The target is the crossover junction endodeoxyribonuclease RuvC, from Bacteria candidate phyla.

Target sequence: MRILGIDPGLATTGFAVLEVQNGTKKLLTTGVIRTAKNLNLSERLKEIYKDIQAIIKEYKPNTCAIEQIFFSKNITTGIQVSHARGVVLLALEQASVPYQEFSPSAMKRLLTGNGKADKKSIQKMLCLELGLKSVPKPDDAADALSLALCLSSTLR

Starting minibinder: MDYPATLMPTSSGRPLMFLAPDDETRQLLLEAVNRLEDEGESIYDMPAEEARRRINEAAREILR

Modelled complex:
Amino acid sequence: MRILGIDPGLATTGFAVLEVQNGTKKLLTTGVIRTAKNLNLSERLKEIYKDIQAIIKEYKPNTCAIEQIFFSKNITTGIQVSHARGVVLLALEQASVPYQEFSPSAMKRLLTGNGKADKKSIQKMLCLELGLKSVPKPDDAADALSLALCLSSTLR
Amino acid sequence: MDYPATLMPTSSGRPLMFLAPDDETRQLLLEAVNRLEDEGESIYDMPAEEARRRINEAAREILR
């Protein structure tokens, strides 16, 4: 089984793909999609869409974990995240990849047993569960990986 | 041999992901990318062709 994790953002979208087999979890790929600020919105969204499609085509995930939308004080940032998120959901739908949403607290609780776990606790769990020397960088990639690992913990 | 991997570019010519032939190569390449990030040389800020060269070089150093 392969699980795609996505941390959407207009400038930077994090992604990770985990393979889960007989309780063993393996990081297959992780990284970020960066779009240039000098591109207009539709061009940036097109790049995100194409790159998500390429990841889906290559790794053929069975399901996806994505962060639940939260309203924030910064309306502009929230709108940009929503645009990127919409493009990701469209790509998942076209590929018939089901997805689940996780709040930050739900993810933390599933990963550590503590819904208020700090960032270092989450990162330590990622390394332990996946046999990594250090978390993937940049942070957006690690965040996407956390979502994928969280979803893996809910599956049989 | 231990470092031959295909790096797929984005539509803008930046790195997207690498395709490794086996699990050991994949783990090596992940470590190489992280080492470059730690040195302040993010592969996501360079052309895909340069990133491929830098990743393979870092991977060879790790194997040494």
């Amino acid at each position: 089984m392969r699980i795609l994790g996505i941390d959407p953002g207009l400038a930077t979208t994090g992604f990770a793909v985990l393979e889960v087999q007989n309780g063993t979890k393996k990081l297959l790929t992780t990284g970020v999609i960066r779009t240039a600020k000098n591109l207009n919105l539709s061009e940036r969204l097109k790049e995100i869409y194409k790159d998500i499609q390429a990841i889906i085509k290559e790794y053929k995930p069975n399901t996806c974990a994505i962060e639940q939308i939260f309203f924030s004080k910064n309306i502009t940032t929230g709108i940009q995240v929503s645009h990127a998120r919409g493009v990701v959901l469209l790509a998942l739908e076209q590929a018939s990849v089901p997805y689940q949403e996780f709040s930050p607290s739900a993810m933390k609780r599933l990963l550590t047993g503590n819904g208020k776990a700090d960032k270092k606790s989450i990162q330590k769990m990622l390394c332990l569960e996946l046999g990594l020397k250090s978390v993937p960088k940049p942070d957006d990639a690690a965040d996407a990986l956390s979502l994928a690992l969280c979803l893996s913990s809910t599956l049989r | 041999m231990d470092y031959p991997a295909t790096l797929m570019p984005t539509s803008s010519g930046r790195p997207l992901m690498f395709l490794a032939p086996d699990d050991e190569t994949r783990q090596l390449l992940l470590e190489a990318v992280n080492r470059l990030e730690d040195e302040g040389e993010s592969i996501y800020d360079m052309p895909a062709e340069e990133a491929r060269r830098r990743i393979n070089e870092a991977a060879r150093e790790i194997l040494r």

All structures and binding effects here, however plausible, are computed predictions rather than measurements.

Should the E37T variant be considered a downgrade from the starting design? No, it is predicted to be a lateral move. In the binder's first helix, Glu37 rests against the target's Lys137, and threonine does the same, so a negative charge seems unnecessary here. The starting design stays.

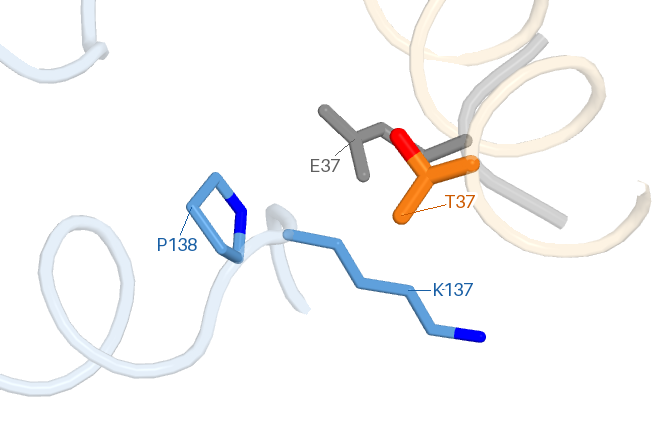
E37T beside the target's Lys137 and Pro138, with the old side chain gray, the new one orange and target residues blue. In every panel, a dashed line is a polar contact in that particular model; the text follows the consensus of the predictions, so the two can differ.

What does D38E do to affinity for the target? It leaves predicted affinity about where it was. Asp38, in the same binder helix, forms a salt bridge with the target's Lys137, whereas the longer glutamate only grazes that lysine. The bridge therefore looks dispensable, but the substitution offers no gain and is not kept.

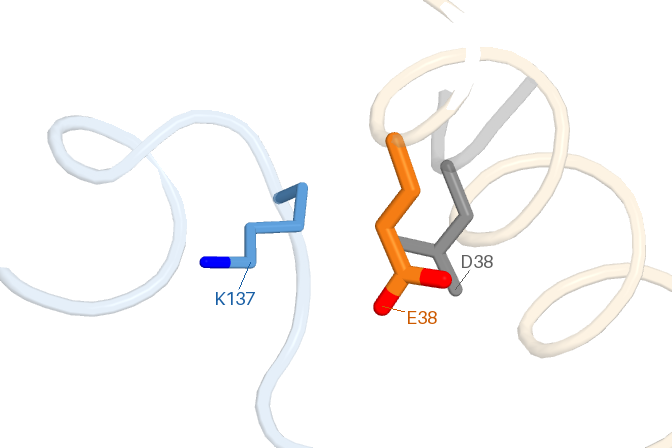
D38E with the target's Lys137.

Does R26W improve recognition of the target? No, predicted recognition worsens. The binder's helical Arg26 hydrogen-bonds to the backbone of the target's Leu27 and leans on Leu28, though it also lies near the like-charged Lys26. Tryptophan removes that charge, but the variant cannot be placed reliably on the target. Its rigid double ring may be too bulky, and Arg26 remains.

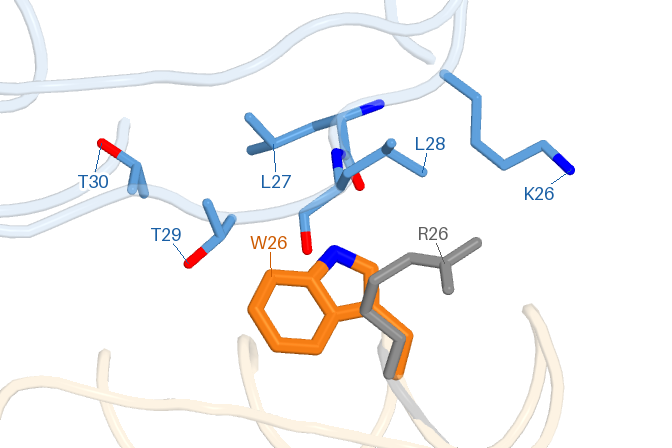
R26W overlaid on the earlier design's pose, near target residues Lys26 through Thr30.

Would the L16N variant bind more weakly or more strongly than the best design so far? Probably neither, as the two are predicted to be roughly equal. On the binder's second strand, Leu16 nestles against the target's Phe15, Asp51 and Ile55. Asparagine trades that packing for a hydrogen bond to Asp51, which may make up for the loss. Leucine stays.

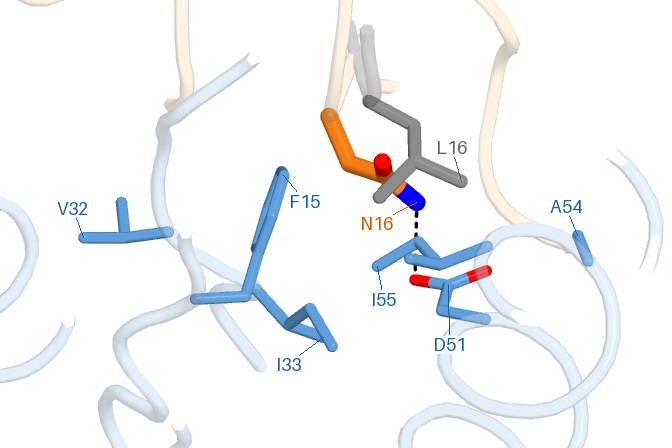
L16N among target residues including Phe15, Asp51 and Ile55.

Does the Y44F substitution tend to improve or spoil binding? It spoils it, according to the prediction. Tyr44, in a binder loop, lies against the target's Gly31, Val32, Arg34 and Pro138. Phenylalanine lacks only the hydroxyl, yet no dependable binding arrangement emerges. This suggests that the hydroxyl matters, although the contacts do not show why. Tyrosine is retained.

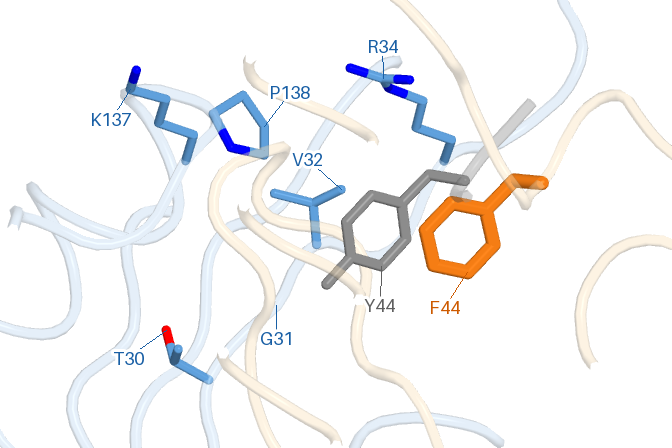
Y44F superimposed on the earlier design's pose, near the target's Gly31, Val32, Arg34 and Pro138.

Is the R26V variant a step down from the best design so far? No, it is predicted to be a large step up. Valine gives up arginine's backbone hydrogen bond, but it fits against the target's Leu27 and Leu28 and puts no positive charge near the target's Lys26. Since tryptophan also removed the charge, a modestly sized aliphatic side chain is probably part of the benefit.

Elsewhere, the binder's Phe18 gains packing and a backbone hydrogen bond with the target's Thr29, and the binder's Leu30 shifts from the target's Leu27 to Leu132. The binder's Asp23 loses its salt bridge to the target's Lys26. R26V is carried forward.

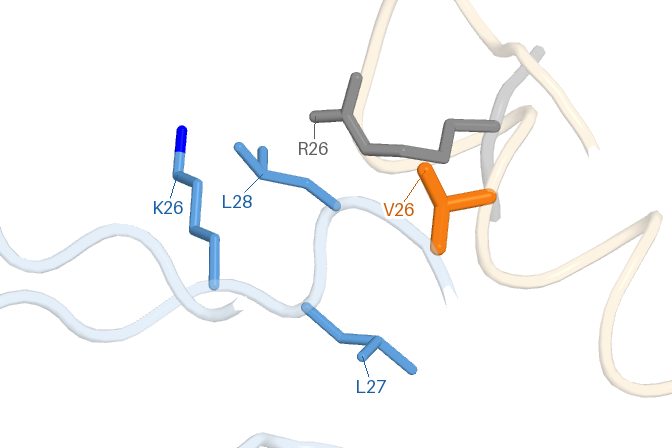
R26V with the target's Lys26, Leu27 and Leu28.

What does T10S+E37I do to affinity? It raises predicted affinity. In a binder loop, Thr10 sits against the target's Asp51. The smaller serine hardly reaches it, but the neighboring Ser11 now hydrogen-bonds to Asp51 and touches the target's Lys50. In the binder's helix, Ile37 keeps glutamate's contact with the target's Lys137, perhaps favoring the hydrocarbon part of that side chain. Neither substitution can be credited alone, and both are carried forward.

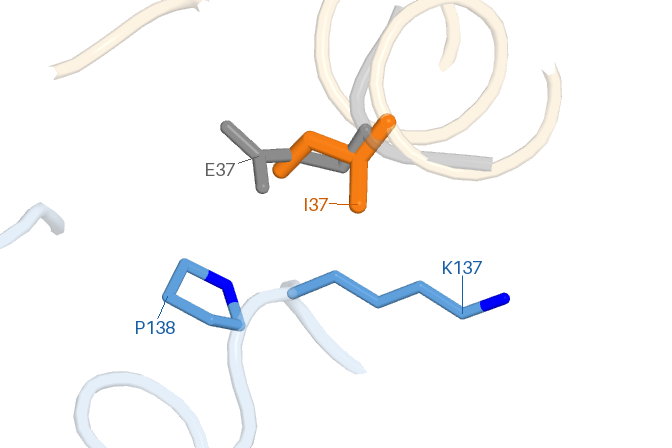
E37I with the target's Lys137 and Pro138.

Does L19K confer better recognition of the target? No, predicted recognition is essentially unaffected. The binder's loop residue Leu19 touches the target's Glu58 and Tyr59. Lysine adds a salt bridge to Glu58 but loses the Tyr59 contact. Exposed salt bridges compete with water and often yield little, which may be the case here. Leu19 stays.

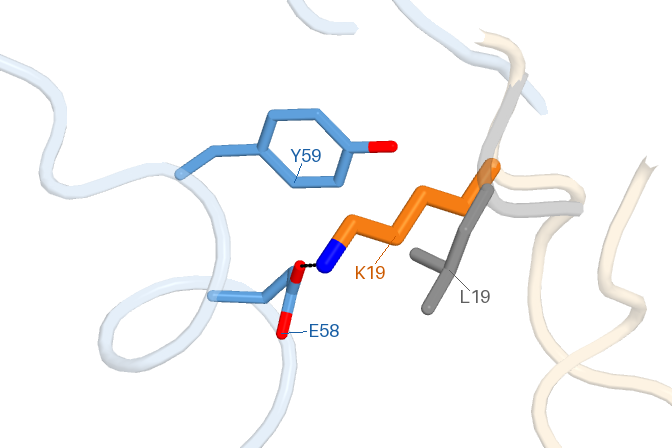
L19K with the target's Glu58 and Tyr59.

Would the Y44E variant bind more weakly or more strongly than the best design so far? More weakly, the prediction says. The binder's Tyr44 currently covers the target's Gly31, Val32 and Pro138. Glutamate touches Val32 and Arg34 but abandons Gly31 and Pro138, and the binder's Gln27 loses a hydrogen bond to the backbone of the target's Gly131. With phenylalanine also falling short, the site appears to favor tyrosine's ring and hydroxyl together. Tyr44 stays.

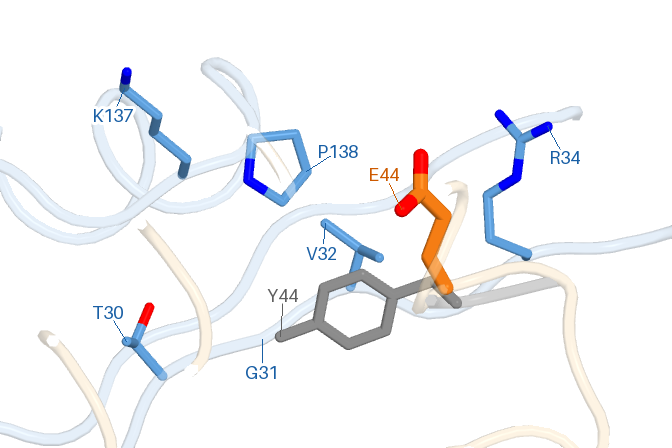
Y44E near the target's Gly31, Val32, Arg34 and Pro138.

Does the M17A substitution help or harm binding? It is predicted to help. Met17, on the binder's second strand, reaches the target's Phe15, Ile55, Glu58 and Tyr59, while alanine touches only Phe15. However, Met8 on the binder's first strand now settles against the target's Ala54, Ile55 and Glu58. Trimming one side chain seems to make room for another to fit the target's helix. M17A joins the best design so far.

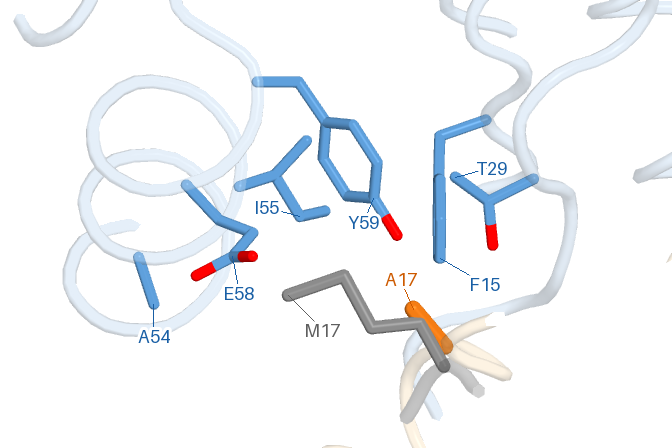
M17A among target residues including Phe15, Ala54, Ile55, Glu58 and Tyr59.

Should the F18P variant count as a downgrade from the best design so far? Yes, a large one is predicted. The binder's strand residue Phe18 makes backbone hydrogen bonds with the target's Thr29 and Tyr59 and lies against Thr29 and Thr30. With proline, the binder's placement becomes uncertain. Proline has no backbone NH to donate and tends to distort strands, so it probably disrupts this bonding as well as removing the aromatic ring. Phe18 is retained.

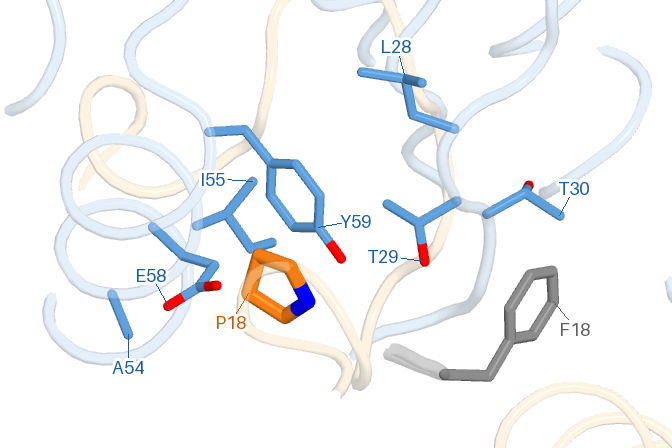
F18P laid over the earlier design's pose, near target residues including Thr29, Thr30 and Tyr59.

How does L16M+D38R affect affinity? It sharply reduces predicted affinity. On the binder's strand, Met16 keeps leucine's contacts and adds the target's Ile33. In the binder's helix, Arg38 loses aspartate's salt bridge to the target's Lys137 and finds no lasting partner. The binder's Glu31 also loses its bridge to the target's Lys133.

Because D38E shed the Lys137 bridge at no apparent cost, repulsion between arginine and that lysine is a likelier explanation than the missing bridge, though methionine cannot be excluded. Neither substitution is kept.

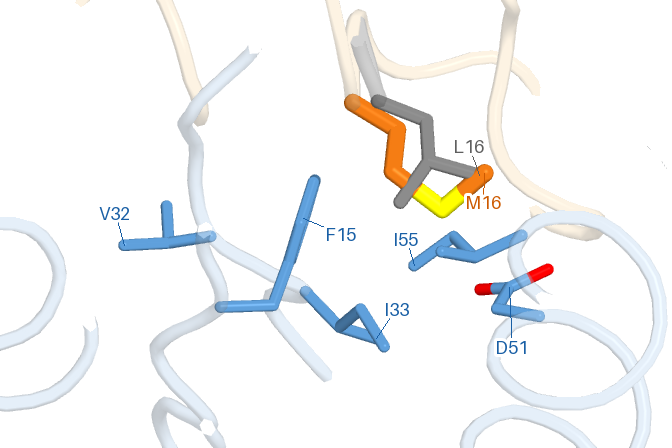
L16M among the target's Phe15, Val32, Ile33, Asp51 and Ile55.

Does N34K+Y44N improve recognition of the target? No, predicted recognition becomes far worse, and no trustworthy complex emerges. The binder's helical Asn34 hydrogen-bonds to the target's Ser134 and the backbone of Val135 and Lys137. Lysine cannot mimic an amide that both donates and accepts hydrogen bonds, while asparagine at binder position 44 removes the tyrosine ring. Either change could be responsible, and both are discarded.

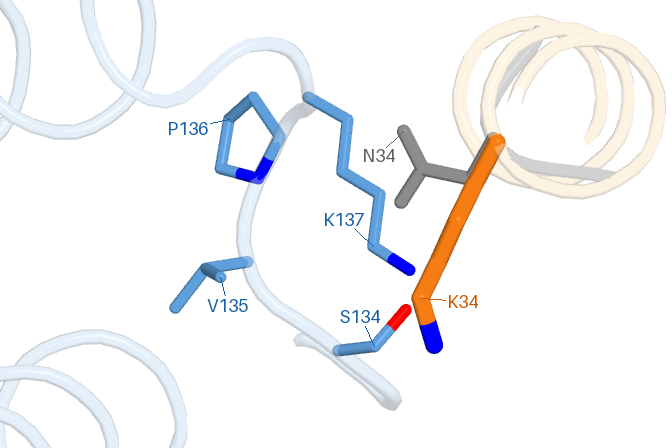
N34K overlaid on the earlier design's pose, beside the target's Ser134, Val135, Pro136 and Lys137.

Would the V26L variant bind more weakly or more strongly than the best design so far? Probably neither, since the predictions are about level. Like valine, leucine at this binder helix position meets the target's Leu27 and Leu28. Nearby, the binder's Leu30 exchanges the target's Leu132 and Pro136 for Thr30. The site seems to accept either aliphatic residue, and Val26 stays.

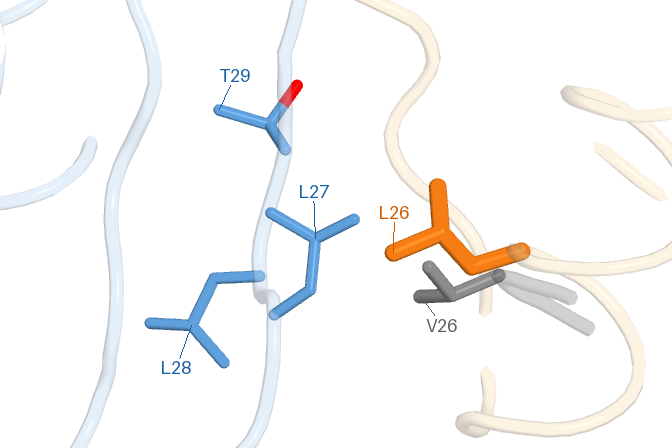
V26L with the target's Leu27, Leu28 and Thr29.

Does R14E+Q27R tend to improve or spoil binding? It is predicted to spoil it badly, leaving the binder without a reliable position. The binder's loop residue Arg14 hydrogen-bonds to the backbone of the target's Arg34, and its helical Gln27 to the backbone of the target's Gly131. Glutamate cannot donate a hydrogen bond as arginine does, and the new Arg27 may be unwelcome near the target's Lys133. Their effects cannot be separated, and neither is kept.

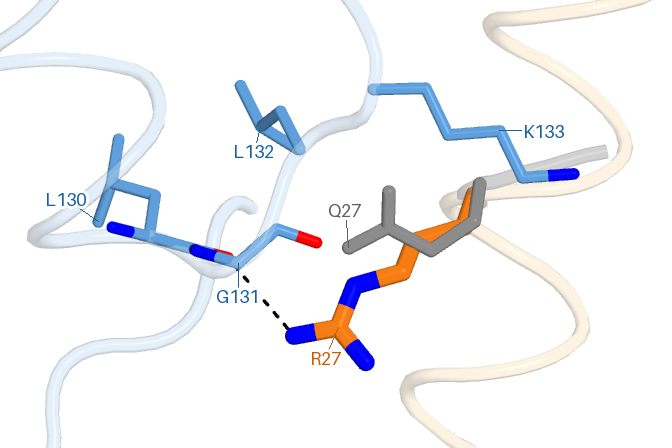
Q27R beside the target's Leu130, Gly131, Leu132 and Lys133.

Is the S10T+L30Y variant a downgrade from the best design so far? Yes, and by a wide predicted margin. Threonine restores the binder loop's earlier contact with the target's Asp51. In the binder's helix, Leu30 rests on the target's Leu132 and Pro136, whereas tyrosine lies against Leu27, Thr29 and Thr30 and hydrogen-bonds to the threonines. These new contacts do not explain the decline. The larger ring may sit awkwardly, or undoing T10S may be costly. Both changes are dropped.

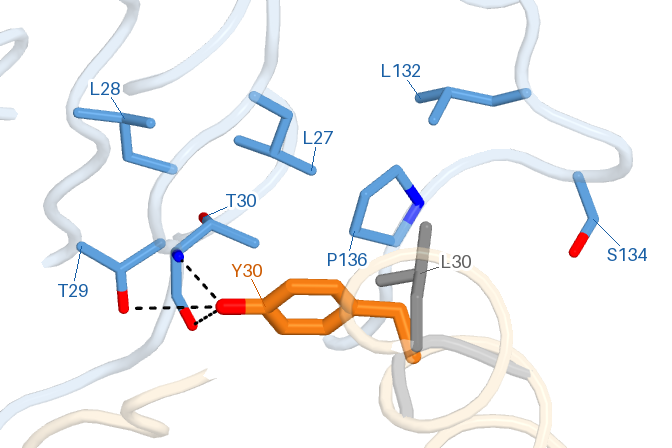
L30Y among target residues including Leu27, Thr29, Thr30, Leu132 and Pro136.

What does L30E+Y44L do to affinity? It greatly lowers predicted affinity, and the modelled complex is too uncertain to interpret. Glutamate puts a charge where the binder's Leu30 meets the target's nonpolar Leu132 and Pro136, while leucine replaces the binder's Tyr44 over the target's Gly31, Val32 and Pro138. Both changes plausibly hurt, but their shares are unknown, and neither is adopted.

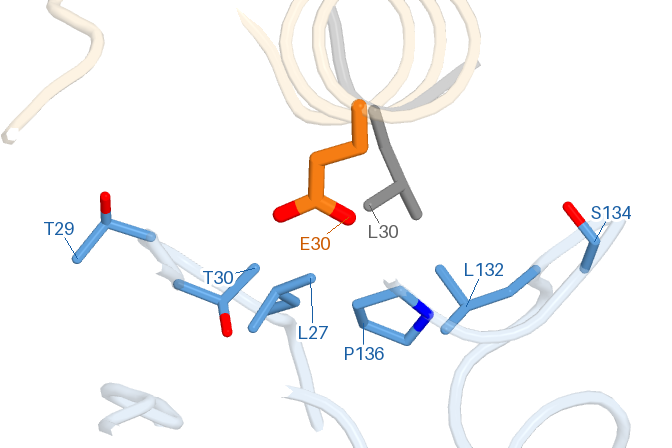
L30E superimposed on the earlier design's pose, near target residues including Leu132 and Pro136.

The best design overall carries T10S+M17A+R26V+E37I. It has a confidently modelled interface and is predicted to bind far better than the starting design.

Final sequence: MDYPATLMPSSSGRPLAFLAPDDETVQLLLEAVNRLIDEGESIYDMPAEEARRRINEAAREILR

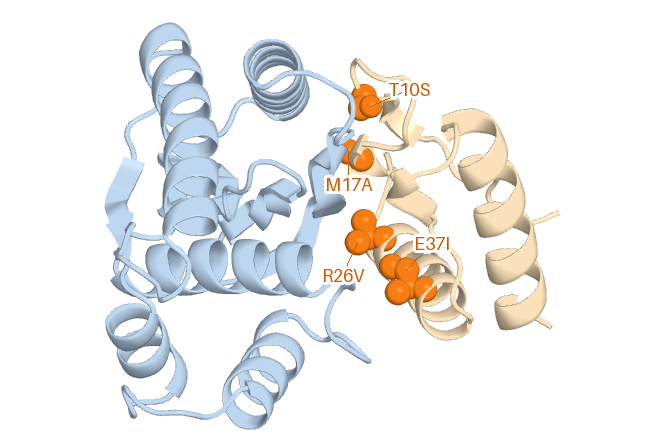
The whole final complex, with the target pale blue, the binder pale orange and side chains that differ from the start shown as orange spheres.

For this target, the predictions favor valine or leucine at binder position 26, against the target's Leu27 and Leu28, over arginine or tryptophan. They favor a small residue at binder position 17, apparently letting Met8 reach the target's helix around Ile55. They also favor keeping the binder's Phe18, whose backbone bonds to the target's Thr29 and Tyr59, and its Tyr44, which covers the target's Gly31, Val32 and Pro138. Proline at 18 and even phenylalanine at 44 are best avoided.

Other preferences rest on paired substitutions and are less certain. The binder's Ser10 and Ile37 are favored together. It seems prudent to keep its nonpolar Leu30 and its hydrogen-bonding Arg14, Gln27 and Asn34, and to avoid positive charge at positions 34 and 38, facing the target's Lys137. Binder positions 16 and 19 tolerate asparagine and lysine respectively, but their new polar contacts bring no predicted gain.